# Interface variants of a minibinder against an HK97 gp10 family phage protein

The target is an HK97 gp10 family phage protein from Bacillales.

Target sequence: MARFGVDVEFIDKTKLLRGKVKKAMKDAVLDVTLDMKKVASASAPHASGFLEKNAQHNISVASQYVEGSVSFSAMHRGFNYAKWTHDANYKLGDKSKKKSGGKSKFGSGTVPVGKGYLENTLSINKVGYLNHLAEAYRDALS

Starting binder sequence: SRREKIIELAKRFRDSLEKSIDPKTGKIRISLEPSEDLLEIAEESKDDPELKAEAERVAFKKDLEEVVKEVEKKEKQ

Predicted complex (target, then binder):
Amino acid sequence: MARFGVDVEFIDKTKLLRGKVKKAMKDAVLDVTLDMKKVASASAPHASGFLEKNAQHNISVASQYVEGSVSFSAMHRGFNYAKWTHDANYKLGDKSKKKSGGKSKFGSGTVPVGKGYLENTLSINKVGYLNHLAEAYRDALS
Amino acid sequence: SRREKIIELAKRFRDSLEKSIDPKTGKIRISLEPSEDLLEIAEESKDDPELKAEAERVAFKKDLEEVVKEVEKKEKQ
């Protein structure tokens, strides 16, 4: 009888703390992932708005990790031009030159429009994103 | 030493956190496994508030070199 009370109480507190960390990371990763999508979309070259409108995000939750991702698609006759708009060297058209680039709500600099719009979103805003994730992790343990 | 162990655990957690963002993959992946290291830090530093605060600065600060400088300053005092 007495052994049950002590063991159950300790296990419940540990289990609760791990659940709080997982929930906090799911929420914080979603926050960052949505900001990534917004900033990368604002920094993608303009093609009738097609890249911006076809940006997608995904959150995957597993036993050992939480993952957020952003992807772009620009399908035309079965070909996805999104990789080309990200990786290739090209000159910006007039509508793209009017875009000012994306700014994260978590701080850091403006992401230039054009080549590398998704990669540069992460590299320029890495510190701001890490600080948000770290704060959420810390808050879940307090 | 106990202090060296606690600071090393905090550095291990921070390194794991920084690896969560790789710009070339377009992904963020946060490992949930380092939570055991953080629980150990909390328990081992429970009776030493200065060590706890130092470990938290190391674990959750973005500029590890700045935190290392602060630790080295305190050891000379």

All structures and binding effects described here are computational predictions rather than measurements.

## 1. Position 18

The first variant puts alanine in place of Glu18, which sits in the binder's first helix and grazes target Lys126 and Leu130. Introduced into the starting design, the initial reference, it produces a predicted gain in binding. Ala18 remains peripheral, but binder Val68 and Glu72 now engage target Lys126, suggesting that the smaller residue gives the fourth helix access. This variant becomes the reference.

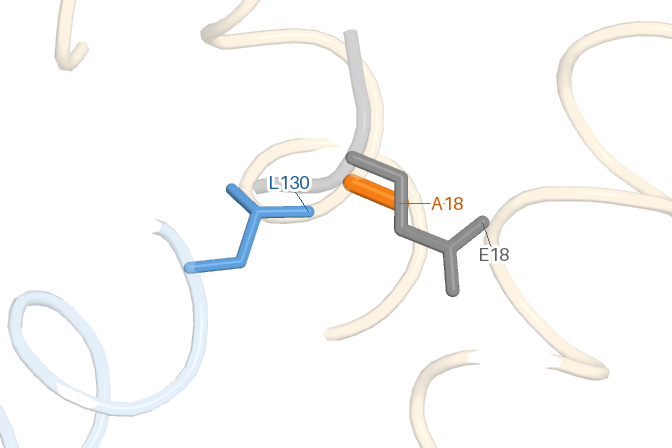
Alanine (orange) in place of Glu18 (gray), with target Leu130 (blue). Throughout, dashed lines are the polar contacts of just the one model drawn; only those that persist from model to model count as bonds in the text.

## 2. Position 33

This variant has arginine in place of Glu33, a second-helix residue resting against target Gln64. Its predicted binding is judged far worse than that of the reference. No reliable complex emerges, though the reversed charge may be unwelcome near target Arg18.

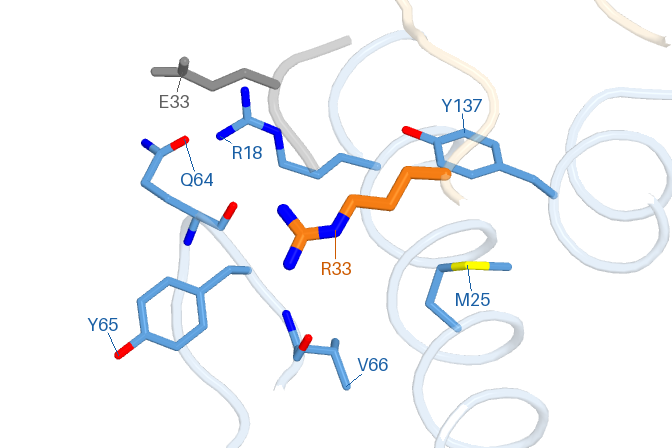
Arginine in place of Glu33, overlaid on the reference pose, with target Arg18 and Gln64.

## 3. Positions 28 and 29

The binder's strand receives glutamate in place of Ile28 and serine in place of Arg29. The isoleucine contacts target Val32 and Met36, while the arginine meets target Tyr65 and forms a salt bridge with Glu67. The expectation is that the pair greatly weakens binding. The binder cannot be placed with confidence; burying a charge, losing the salt bridge or both could be responsible.

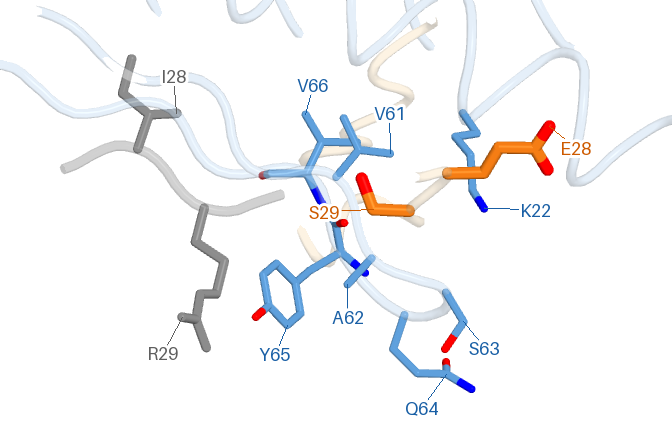
Glutamate and serine in place of Ile28 and Arg29, overlaid on the reference pose, with target Gln64, Tyr65 and Val66.

## 4. Position 34, valine

Valine in place of Pro34 alters a second-helix position that only brushes target Tyr137. The resulting binder is predicted to hold the target about as well as the reference. Val34 packs against that tyrosine without evident benefit and is not retained.

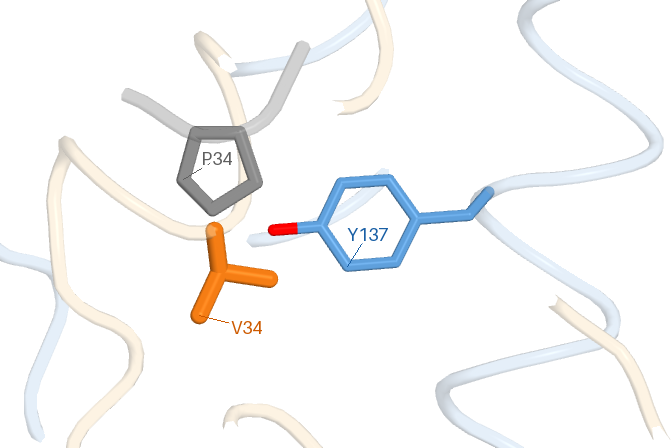
Valine in place of Pro34, with target Tyr137.

## 5. Position 34, methionine

Methionine in place of Pro34 brings a longer, flexible side chain to the same glancing contact with target Tyr137. In this variant, the modelled interaction is strongly favoured. Met34 itself hardly reaches the ring, while binder Ala18 gains a backbone hydrogen bond to target Lys126 and binder Ser35 now bonds target Tyr137 through its side chain. Both bonds also appear with valine, so they do not explain the gain. This variant becomes the reference.

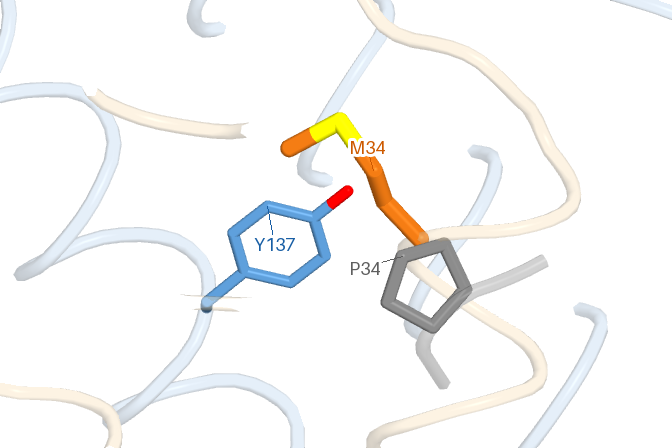
Methionine in place of Pro34, with target Tyr137.

## 6. Positions 18 and 35

Glutamate in place of Ala18 and leucine in place of Ser35 change the residues that hydrogen-bond to target Lys126 and Tyr137, respectively. Together they produce a large predicted loss in binding. Glu18 forms a salt bridge with target Lys126 while binder Glu72 loses its own, and Leu35 trades the hydrogen bond for contact with target Val21. The first variant suggests that glutamate contributes, but the two effects are not separated here.

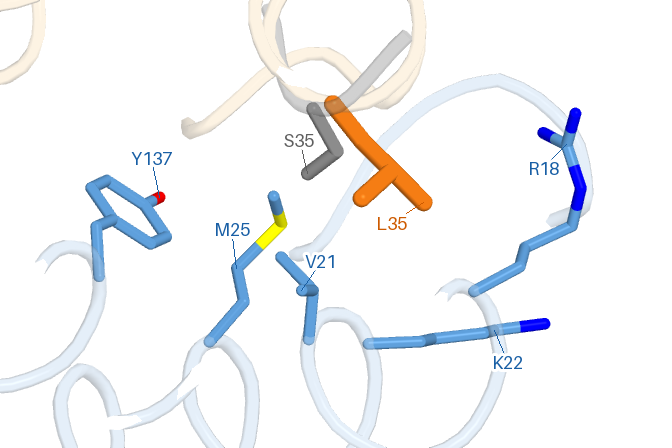
Leucine in place of Ser35, with target Val21 and Tyr137.

## 7. Position 21

Phenylalanine in place of Ile21 enlarges a loop residue nestled among target Leu122, Lys126, Tyr129 and Leu130. Against the reference, its computed binding is far worse. The ring keeps these neighbours and reaches target Val32, but the backbone hydrogen bond to Lys126 disappears, and binder Pro23 leaves target Glu119. The extra bulk probably displaces the loop.

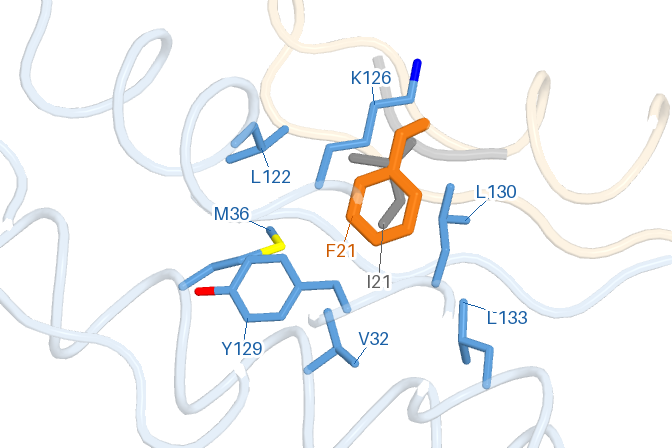
Phenylalanine in place of Ile21, with target Val32, Leu122, Lys126, Tyr129 and Leu130.

## 8. Positions 31 and 32

This variant combines aspartate in place of Ser31 with glutamate in place of Leu32. The serine skims target Gln64, Tyr65 and Tyr137, and the leucine packs against Gln64 and pairs with its backbone. The mutations are expected to strengthen binding. Glu32 preserves the leucine's contacts and adds a salt bridge to target Lys22, while Asp31 stays marginal. Charge complementarity is a plausible cause, although neither mutation is tested alone. Both enter the reference.

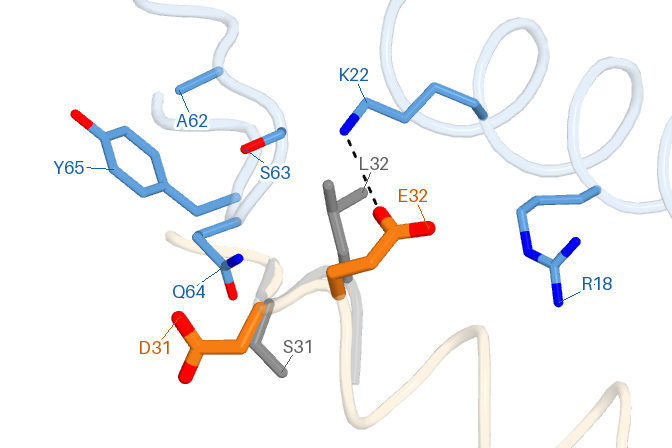
Aspartate and glutamate in place of Ser31 and Leu32, with target Arg18, Lys22 and Gln64.

## 9. Position 30

Methionine in place of Ile30 changes a strand residue that touches target Met25 and pairs with the backbone of Val66. This binder is predicted to attach far less well than the reference. Its bound arrangement is uncertain, but the β-branched isoleucine may better support the extended strand.

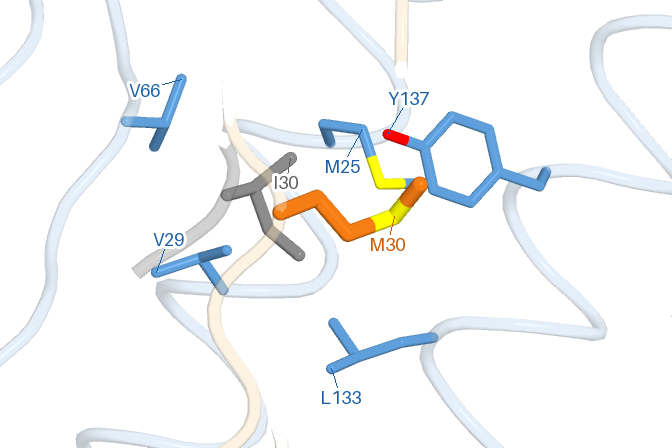
Methionine in place of Ile30, overlaid on the reference pose, with target Met25 and Val66.

## 10. Positions 30 and 43

Glycine in place of Ile30 accompanies leucine in place of Glu43; the original residues contact target Met25 and Phe10, respectively. The interaction is predicted to be strongly disfavoured, and no dependable pose results. Glycine plausibly removes packing and loosens the strand, though an effect of leucine cannot be excluded.

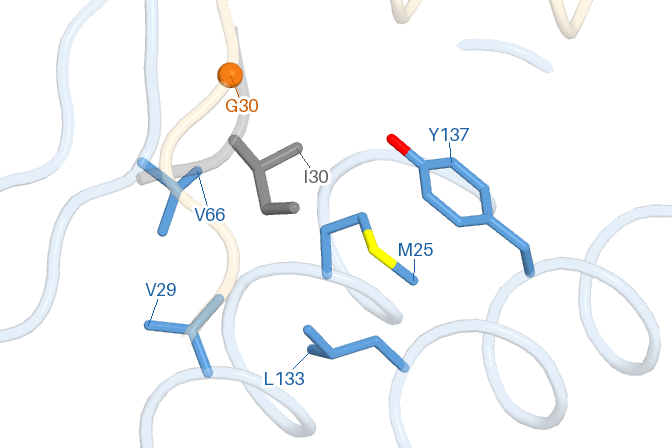
Glycine in place of Ile30, overlaid on the reference pose, with target Met25 and Val66.

## 11. Position 17

Methionine in place of Leu17 alters the first helix where it meets target Leu130, Leu133 and Ala134. The mutation produces essentially no net change in predicted binding. Met17 exchanges target Leu130 for Tyr137, apparently an even hydrophobic trade, and the reference keeps leucine.

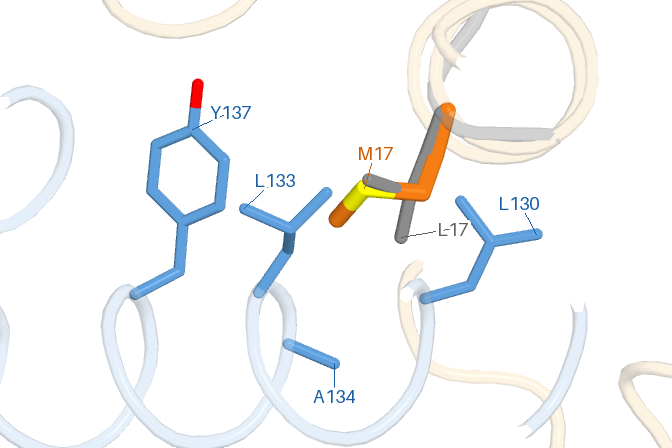
Methionine in place of Leu17, with target Leu130, Leu133, Ala134 and Tyr137.

## 12. Position 39

This variant carries isoleucine in place of Leu39, a second-helix residue lying against target Leu17 and Arg18. Its modelled binding is judged roughly equivalent to that of the reference. The same contacts persist, suggesting that either isomer fits. Leucine stays.

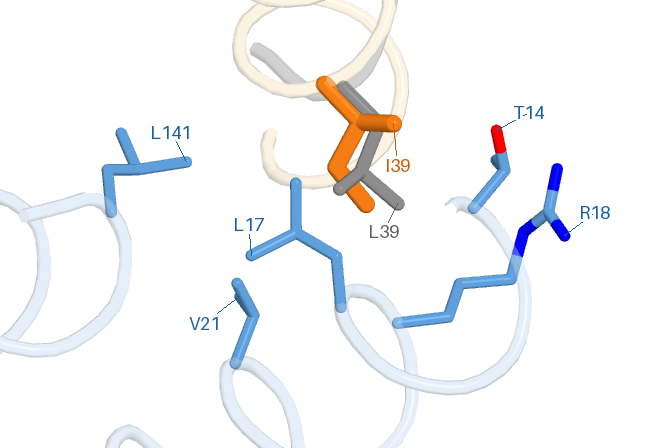
Isoleucine in place of Leu39, with target Leu17 and Arg18.

## 13. Position 28

Lysine in place of Ile28 changes a strand residue that contacts target Val29, Val32, Met36 and Leu133 and pairs with the backbone of Gly68. The prediction is that binding weakens sharply. No trustworthy complex is obtained, as with the earlier variant containing Glu28, so this hydrophobic pocket probably rejects either charge.

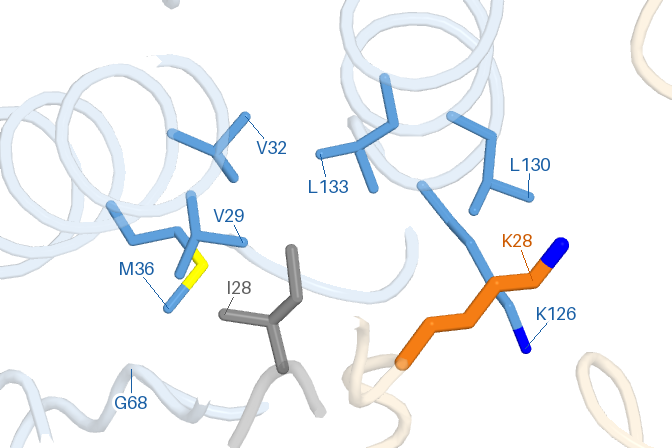
Lysine in place of Ile28, overlaid on the reference pose, with target Val29, Val32, Met36 and Leu133.

## 14. Position 27

Threonine in place of Lys27 shortens a strand residue only lightly touching target Glu67, Gly68, Ser69 and Leu122. This binder is expected to bind about as well as the reference. Thr27 also makes little contact, which likely explains the tolerance, and is not adopted.

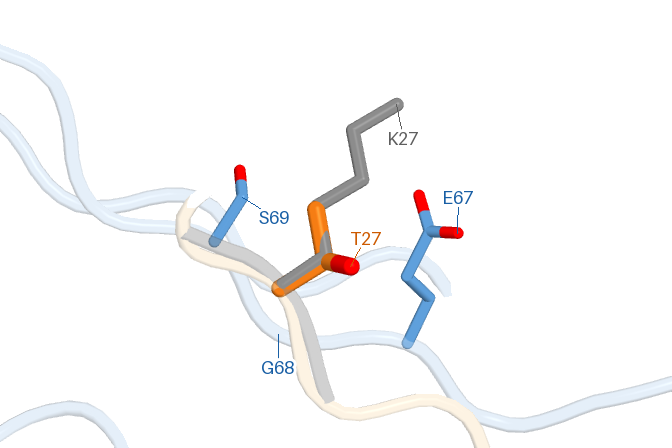
Threonine in place of Lys27, with target Glu67, Gly68 and Ser69.

## 15. Positions 32 and 35

Proline in place of Glu32 is paired with alanine in place of Ser35. The glutamate bonds to target Lys22 and the Gln64 backbone, and the serine to target Tyr137. In this variant, the computed interaction is disfavoured. Those bonds vanish, as does the salt bridge from binder Arg29 to target Glu67, although Pro32 contacts target Gln64 and Tyr65. Proline lacks both the charge and the amide hydrogen, and alanine the hydroxyl, so either could contribute.

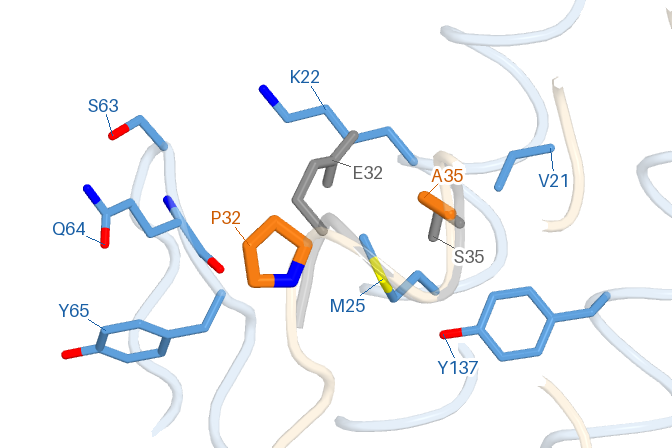
Proline and alanine in place of Glu32 and Ser35, with target Lys22, Gln64 and Tyr137.

## 16. Position 34, isoleucine

Isoleucine in place of Met34 revisits the light contact with target Tyr137. Introduced into the reference, it produces no appreciable change in predicted binding. Ile34 packs against the ring, but as with valine, closer contact appears to add little. Methionine remains.

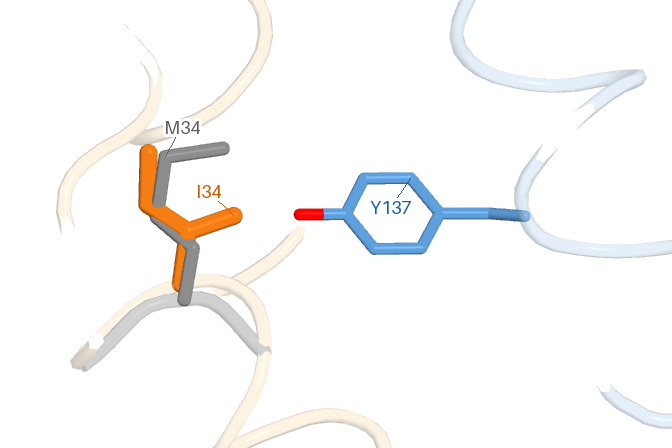
Isoleucine in place of Met34, with target Tyr137.

## The resulting design and the target's preferences

The best design carries Ala18, Asp31, Glu32 and Met34, and its predicted binding is far better than that of the start.

Final binder sequence: SRREKIIELAKRFRDSLAKSIDPKTGKIRIDEEMSEDLLEIAEESKDDPELKAEAERVAFKKDLEEVVKEVEKKEKQ

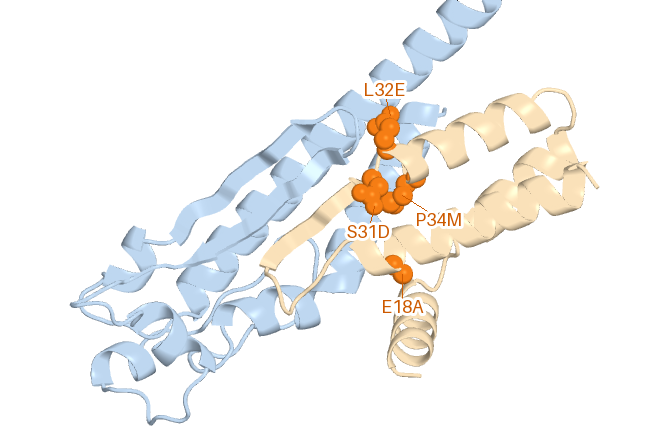
The final complex, with the target pale blue, the binder pale orange and side chains that differ from the start as orange spheres.

The predictions favour a binder strand paired with the target backbone from Gln64 to Val70 and anchored by isoleucine at binder positions 28 and 30. Binder Ile21 supplies another aliphatic anchor against the target's helical surface. Hydrophobic contacts at binder positions 17 and 39 tolerate the conservative changes tried, and position 27 accepts lysine or threonine.

Around this core, the favoured binder has a small residue at 18, acidic residues at 31 and 32 near target Lys22, and serine at 35 bonded to target Tyr137. It keeps salt bridges from Arg29 and Glu72 to target Glu67 and Lys126, respectively. Methionine or isoleucine suits binder position 34, for reasons the contacts leave unclear.

In the binder, the predictions argue against charge at 28, methionine at 30, an aromatic ring at 21 and arginine at 33. Glycine at 30, proline at 32 and replacement of Arg29 or Ser35 also warrant caution, although that evidence comes only from paired mutations.